# A nanobody interface with a VRR-NUC domain-containing protein

The target was a VRR-NUC domain-containing protein from Bacillota.

Target sequence: MLEKDIEQKLKVSLERMGCLVMKFVSPGNSGVPDRLVFIPGGRLLLVELKRPGKKLRPLQKVWKRKFEALGFMHFVVDCDEDILALTRVVQKIRGDNA

Starting nanobody, numbered sequentially rather than by an antibody scheme: EVQLAESGGGLVEPGGSLRLSCAASGRSFIIFIMGWGRQAPGKQRELVATIQSSRHTSYVDSVKGRFTISRDNAKNTVYLQMNSLKPEDTAVYYCNAVGVDDDGRMKESWGQGTQVTVSS

The predicted pose of the binder on its target:
């Protein structure tokens, strides 16, 4: 599965839940997450897209810890199972029952 | 990995109150969605209350107005204040945490449970 295919599946899945999925670009800040996920109710997640089996690079881990210290979840998505897990997290954030 | 330890369960008369506590240890508590689930005899476990790091809360209809979930991020502790208890609230109550691990994967953890019995 190509990263582009994972990105499109993630976008479609989350947009059906009322989210906006936007590319995150911060010049001068190498290693920031690939995507911002805006969730109904004024909440936000950070997502790093990876080809299957690829791990976070050291600089990406630094950003993950920085964002998590502020209370934002930082996910890695590299397969369909990760997309499903993220949709379940979004359901909980939206306040959906179960 | 986060580890969860519940306390505060017991035997109480209908109409009474109990306060459950859940101590979390391990990974940073602040980013977790915390919750309480319960499992009555012969039934599947159900989430009854959740609380986000922002302190947004969610409840199932059967407990709205009677149960209050809260969190103390400094103490890594989540509470469930249960008022106006009914016999149908009898269950093992489990603390729940949903978060993300160091590799960026979703993780869900449950505690060992604490028994709540509502009986005359």
């Amino acid at each position: 599965m190509l990263e582009k295919d994972i990105e499109q599946k993630l976008k479609v899945s989350l947009e059906r839940m009322g989210c906006l999925v936007m590319k995150f670009v911060s010049p001068g800040n190498s290693g920031v997450p690939d995507r911002l996920v805006f969730i109904p109710g004024g909440r936000l997640l950070l997502v790093e897209l990876k080809r299957p089996g690829k791990k976070l690079r050291p600089l990406q881990k630094v950003w993950k810890r920085k964002f998590e210290a502020l209370g934002f979840m930082h996910f890695v998505v590299d397969c369909d199972e990760d997309i499903l897990a993220l949709t379940r997290v979004v359901q909980k954030i939206r306040g959906d029952n179960a | 990995e986060v580890q969860l330890a519940e306390s505060g369960g017991g035997l109480v008369e209908p109409g009474g109150s109990l306060r459950l506590s859940c101590a979390a240890s391990g990974r940073s508590f602040i980013i977790f969605i915390m919750g309480w689930g319960r499992q009555a005899p012969g039934k599947q476990r159900e989430l009854v209350a959740t609380i986000q790091s922002s302190r947004h809360t969610s409840y199932v209809d059967s407990v709205k107005g009677r149960f209050t979930i809260s969190r103390d991020n400094a103490k890594n502790t989540v509470y469930l204040q249960m008022n106006s208890l009914k016999p149908e609230d009898t269950a093992v109550y489990y603390c729940n945490a949903v978060g993300v691990d160091d590799d960026g994967r979703m993780k869900e953890s449950w505690g060992q449970g604490t028994q709540v019995t509502v009986s005359s």

All structures and effects described here came from computational prediction, and none was confirmed by experiment.

## CDR3 and its neighboring loops

The first round, Q52L/V100T/D101L, was predicted to destabilize the complex. In CDR2, leucine still packed against target I93 but could not reproduce the glutamine's hydrogen bonds to target R43 and the I93 backbone. In CDR3, T100 traded packing on target M73 for a hydrogen bond to target E68, while position 101 lost its backbone bond to target K64. The polar losses may have outweighed the gain, and the starting design remained the template.

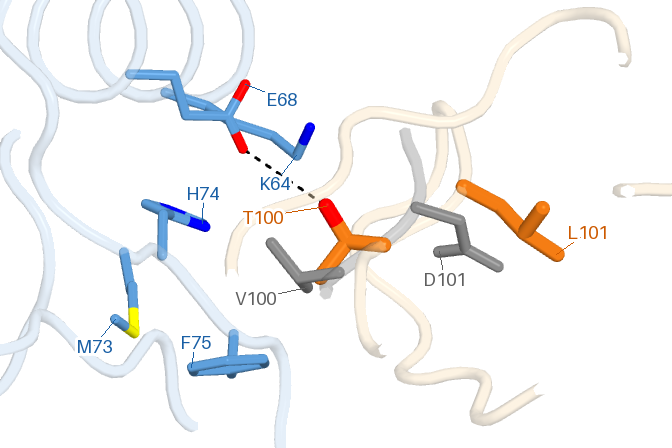
V100T and D101L near target K64, E68 and F75, with old side chains gray, new ones orange and target residues blue. These views use one predicted model apiece and draw its polar contacts as dashes; the text follows the consensus of the predictions, so the two can differ.

N96D/V98Y/D102K, in round 2, was predicted to destabilize the complex severely. Binder D96 formed a salt bridge with target K92, and Y98 extended the valine's packing from K92 to target V89. Position 102 stayed peripheral. However, the nanobody shifted, losing the contacts of its I31 with target E68 and G71 and the bond from its Q52 to the target backbone. The local gains apparently came at the expense of the overall fit.

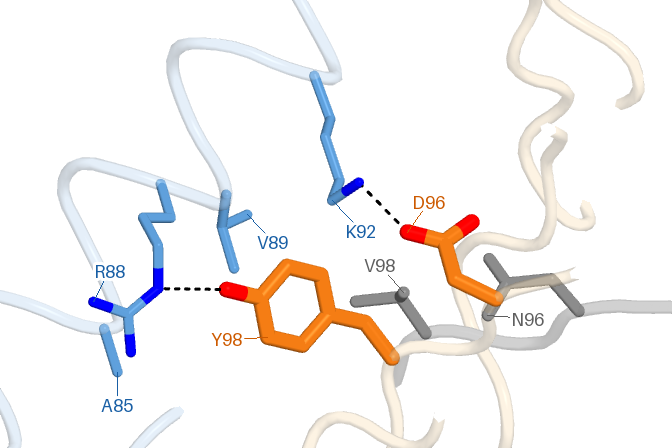
V98Y and N96D beside target R88, V89 and K92.

Round 3 tested V100L/D101G/D102T, and the predicted destabilization was again large. No reliable binding arrangement emerged, so the new contacts were unknown. In the template, V100 lay against target M73 and F75, and the D101 backbone bonded to target K64. A longer side chain or a more flexible backbone might have unsettled this stretch of CDR3.

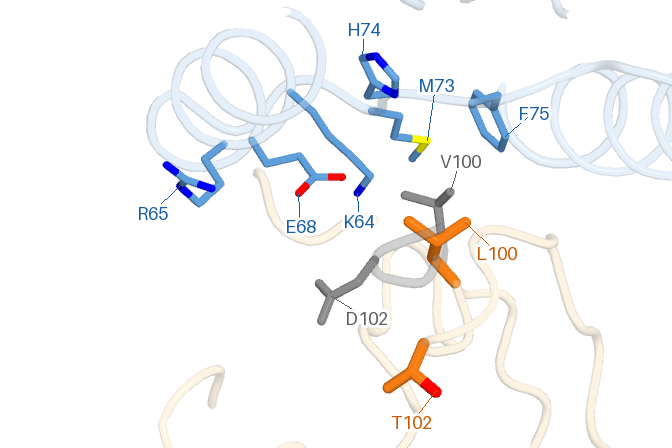
V100L and D102T with target K64, M73 and F75.

With I30R/S58P/R105I, round 4 was predicted to destabilize the complex greatly. This variant also could not be placed with confidence. Binder R105 had formed salt bridges with target D78 and D82, which isoleucine cannot do, and proline removed the serine that had bonded to the backbone of target G95. Losing the positive charge was a plausible cause, though the mutations were not tested separately.

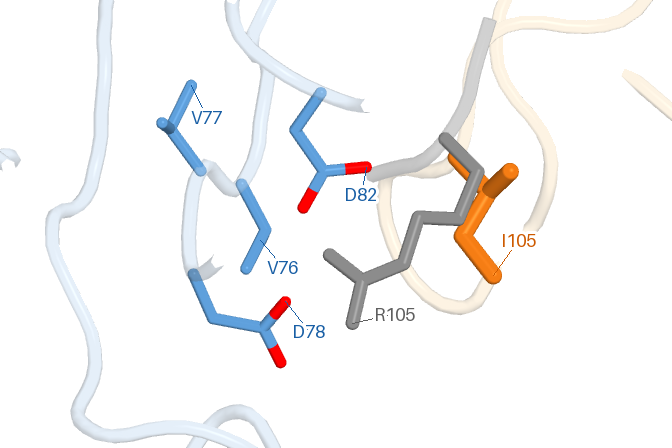
R105I, laid onto the earlier design's pose, near target V76, D78 and D82.

## Position 52 and the surface around target R43 and M73

Round 5 introduced I31Y/Q52W/V98W, which was predicted to destabilize the complex heavily. The original binder residues had all touched the target: I31 at E68 and G71, Q52 at R43 and I93, and V98 at K92. Three large aromatic side chains may have been too much to accommodate, but the modelled placement was too uncertain to show this.

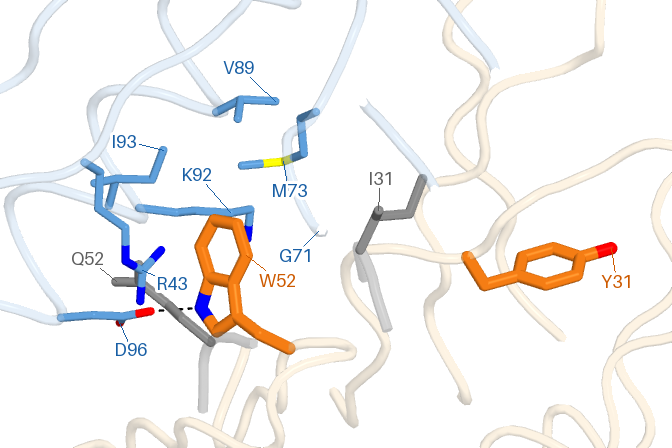
Q52W and I31Y near target R43, G71, M73 and I93.

F32R/Q52W/N96W was predicted to destabilize the complex in round 6. In CDR1, position 32 went from grazing target M73 to packing on it and forming a salt bridge with target E68. W52 covered target R43, L45, M73 and I93, and W96 lay against target K92 and I93. Yet the glutamine's hydrogen bonds were gone, and the nanobody moved, releasing its I31 and S58 contacts. Broader packing did not appear to compensate.

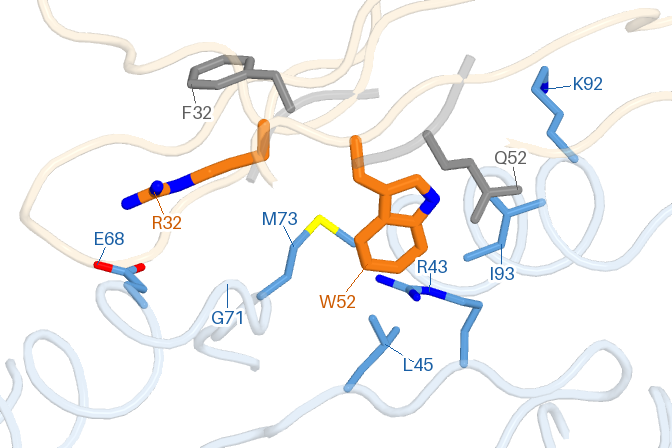
Q52W and F32R with target R43, L45, E68 and M73.

For I31N/Q52E/D101N, in round 7, the prediction was also a less stable complex. E52 made a salt bridge with target R43, a natural pairing of opposite charges. Neither asparagine held a steady contact, however, so the packing at binder position 31 and the backbone bond at 101 disappeared. Those losses may have masked any benefit from the glutamate.

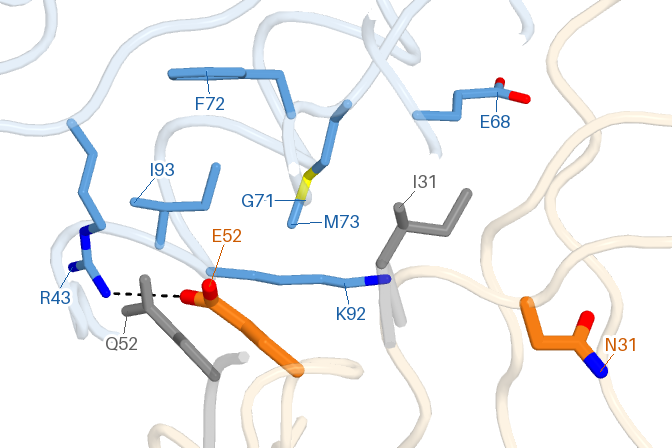
Q52E and I31N near target R43, E68 and G71.

## Target F75 and the charged residues around it

Round 8, F32Y/V100T/M106I, was predicted to stabilize the complex. Whereas F32 had only brushed target M73, Y32 packed against target E68, M73 and F75 and hydrogen-bonded to E68 and the H74 backbone. T100 kept the valine's contact with target F75 and added a hydrogen bond to target K64. I106 preserved the methionine's packing on target F75 and A85 while reaching L86.

These modest changes seemed to suit a hydrophobic patch with a polar rim, even though binder I31 lost its contacts. V100T had also appeared in the destabilizing first round, so its own contribution was uncertain. All three mutations entered the template.

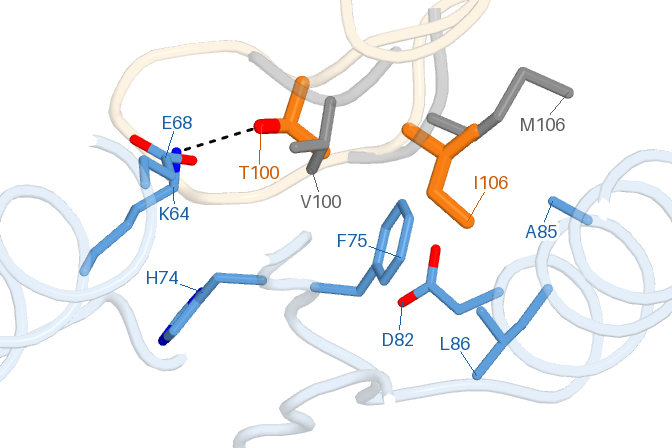
M106I and V100T with target K64, F75, A85 and L86.

Built on that template, Q52E/D103E/R105K was predicted to stabilize the complex further in round 9. E52 turned a hydrogen bond with target R43 into a salt bridge, though it gave up packing on target I93. Where D103 had made only glancing contacts, the longer E103 packed on target K55, bonded to the L56 backbone and formed a salt bridge with K61. K105 retained the arginine's salt bridges to target D78 and D82, and binder E108 gained one with target R88. Better charge pairing probably explained the result, and this variant became the template.

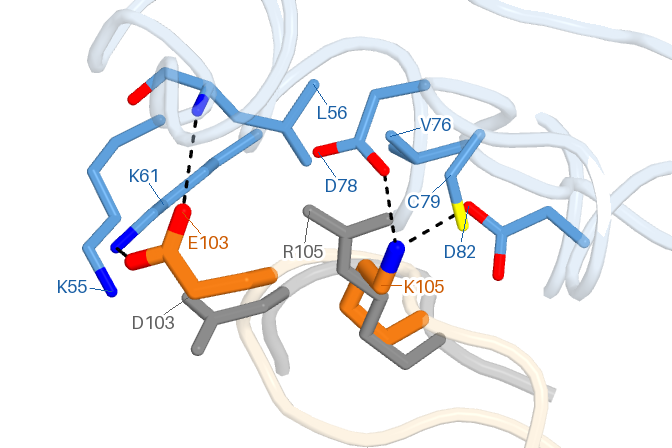
R105K and D103E with target K55, L56, K61, D78 and D82.

## The CDR1 and CDR2 edges

In round 10, I30T/S53N/S54V left the predicted stability essentially unchanged. T30 packed against target E68 as isoleucine had, position 53 still had no lasting contact, and V54 newly touched target G71. These positions seemed tolerant of such substitutions, and the template was kept.

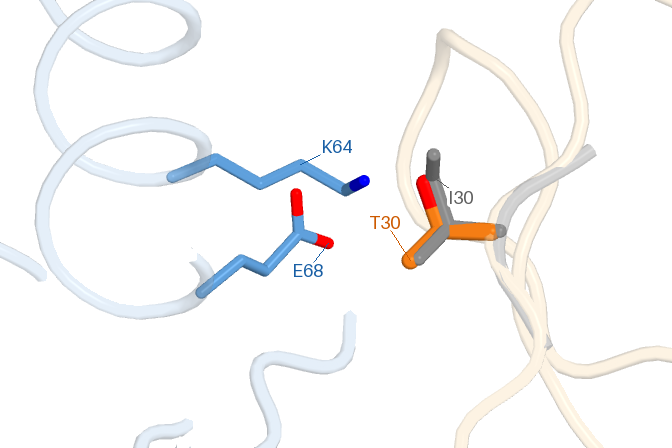
I30T near target K64 and E68.

I30S/Y32H/E103D, in round 11, was likewise predicted to be about neutral and was not adopted. S30 made only slight contact with target E68. H32 lost the tyrosine's contacts with target H74 but kept the hydrogen bond to E68 and much of the packing. D103 no longer bonded to target L56 or K61 and paired with target K55 instead. Each of the latter two replacements preserved a polar interaction, which may explain the tolerance.

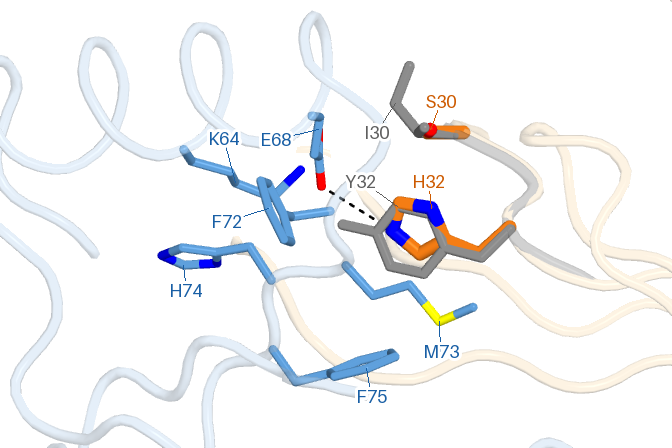
Y32H and I30S with target E68, M73, H74 and F75.

## The CDR3 tip along target V76

Round 12 brought S58G/E103Y/G104P and a predicted destabilization of the complex. Y103 still rested on target K55 but lacked the glutamate's salt bridge to K61 and its bond to the L56 backbone. P104 kept a backbone hydrogen bond with target V76 and added packing on L56, K64 and V76, while G58 lost the serine's marginal contacts. The missing charge at binder position 103 was a likely contributor.

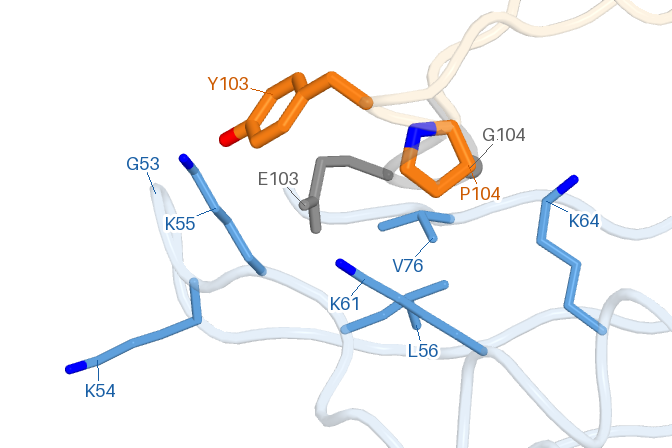
G104P and E103Y near target K55, L56, K61 and V76.

Y32H/Y59T/G104V was predicted to destabilize the complex in round 13. This time H32 made no hydrogen bond to target E68, and T59 only skimmed target G95. V104 packed on target L56, K64 and V76 but lost the glycine's backbone bond to V76, and binder T100 lost its bond to target K64. Since Y32H had been tolerated in round 11, suspicion fell on position 104, where neither larger residue had come with an improvement.

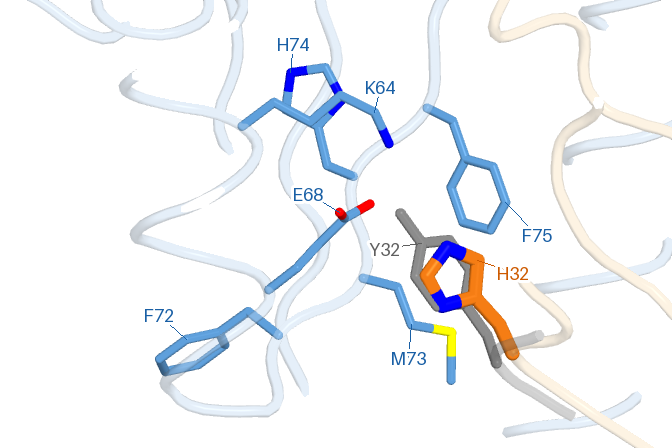
Y32H with target E68, M73, H74 and F75.

Round 14, Y59D/N96W/I106P, produced no appreciable change in predicted stability, so the template stood. P106 covered the same target residues as isoleucine: F75, D82, A85 and L86. W96 turned a slight contact with target K92 into packing, and D59 stayed clear of the target. The nanobody shifted, gaining a salt bridge to target K55 while shedding some CDR1 and CDR2 packing, and these effects may have cancelled.

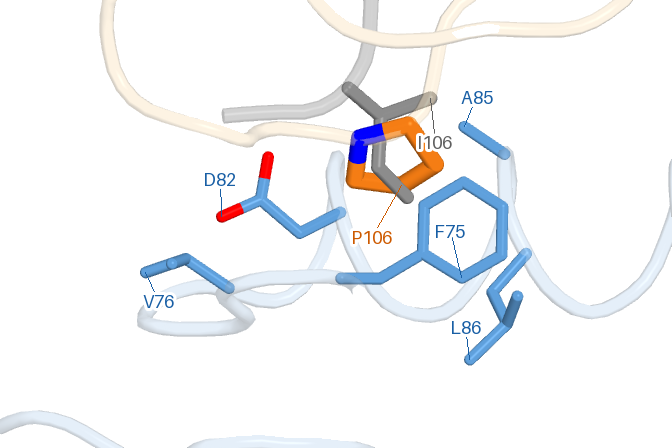
I106P against target F75, D82, A85 and L86.

## The contacts with target R43 and K92

E52Y/T100Q/E103V was predicted to destabilize the complex sharply in round 15. Y52 packed on target R43, M73 and I93 and hydrogen-bonded to target D96, but the R43 salt bridge was lost. Q100 kept the bond to target K64 and exchanged F75 packing for a bond to the H74 backbone. V103 had no steady contact. The bond from binder G104 to target V76 and the salt bridge from binder E108 to target R88 also vanished. Removing two acidic anchors together probably accounted for much of the decline.

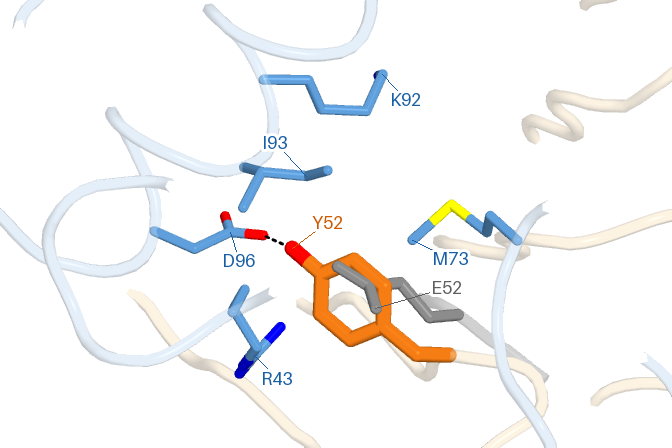
E52Y with target R43, M73, I93 and D96.

In round 16, I33T/H56V/S58G was predicted to make the complex less stable. Binder I33 had packed on target M73 and K92, whereas threonine only grazed M73. V56 lost the histidine's packing on target R43, G58 made no steady contact, and binder E108 lost its salt bridge to target K92. The smaller side chains appeared to leave this flank poorly supported.

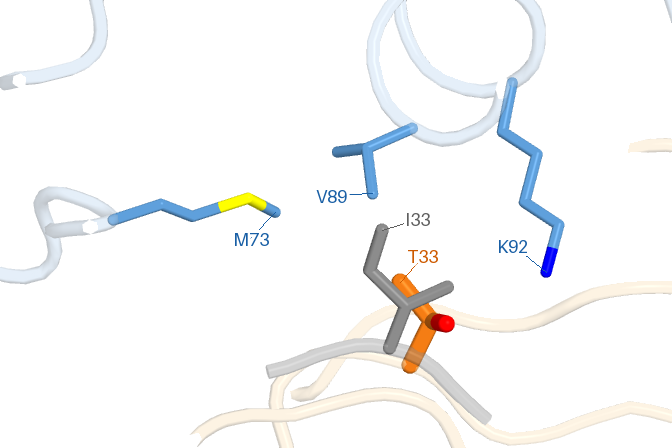
I33T near target M73, V89 and K92.

## What the target wants from a binder

The best design overall was the round 9 template, carrying F32Y/Q52E/V100T/D103E/R105K/M106I. Its complex was modelled with confidence and predicted to be more stable than the starting one.

Final nanobody sequence: EVQLAESGGGLVEPGGSLRLSCAASGRSFIIYIMGWGRQAPGKQRELVATIESSRHTSYVDSVKGRFTISRDNAKNTVYLQMNSLKPEDTAVYYCNAVGTDDEGKIKESWGQGTQVTVSS

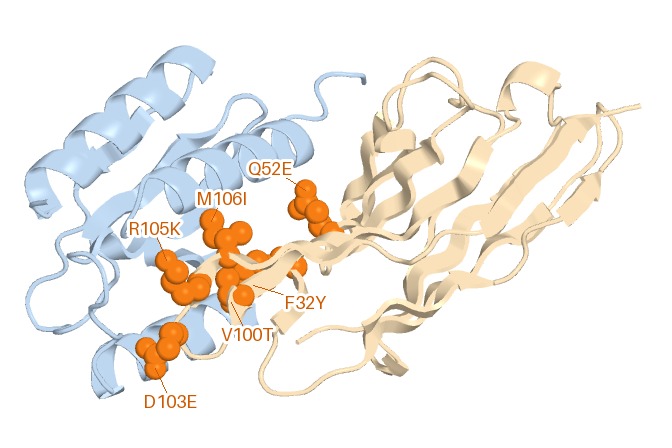
The final complex, with the target pale blue, the binder pale orange and side chains that differ from the start as orange spheres.

The predictions favored close packing around target M73 and F75, surrounded by matched charges, although no mutation was tested alone. At the center, they favored a ring at binder position 32 able to hydrogen-bond to target E68, isoleucine at 33, threonine at 100 near target K64, and a compact nonpolar residue at 106. Around this center, they favored acidic binder residues at 52 for target R43, at 103 for target K55 or K61, and at 108 for target R88 and K92. A basic residue at binder position 105 suited target D78 and D82, and glycine at 104 allowed backbone pairing with target V76.

The predictions disfavored combinations that put hydrophobic or aromatic residues at binder positions 52 or 103, enlarged V98 or G104, replaced D101, or shrank I33 and H56. Extra packing generally did not make up for lost polar contacts.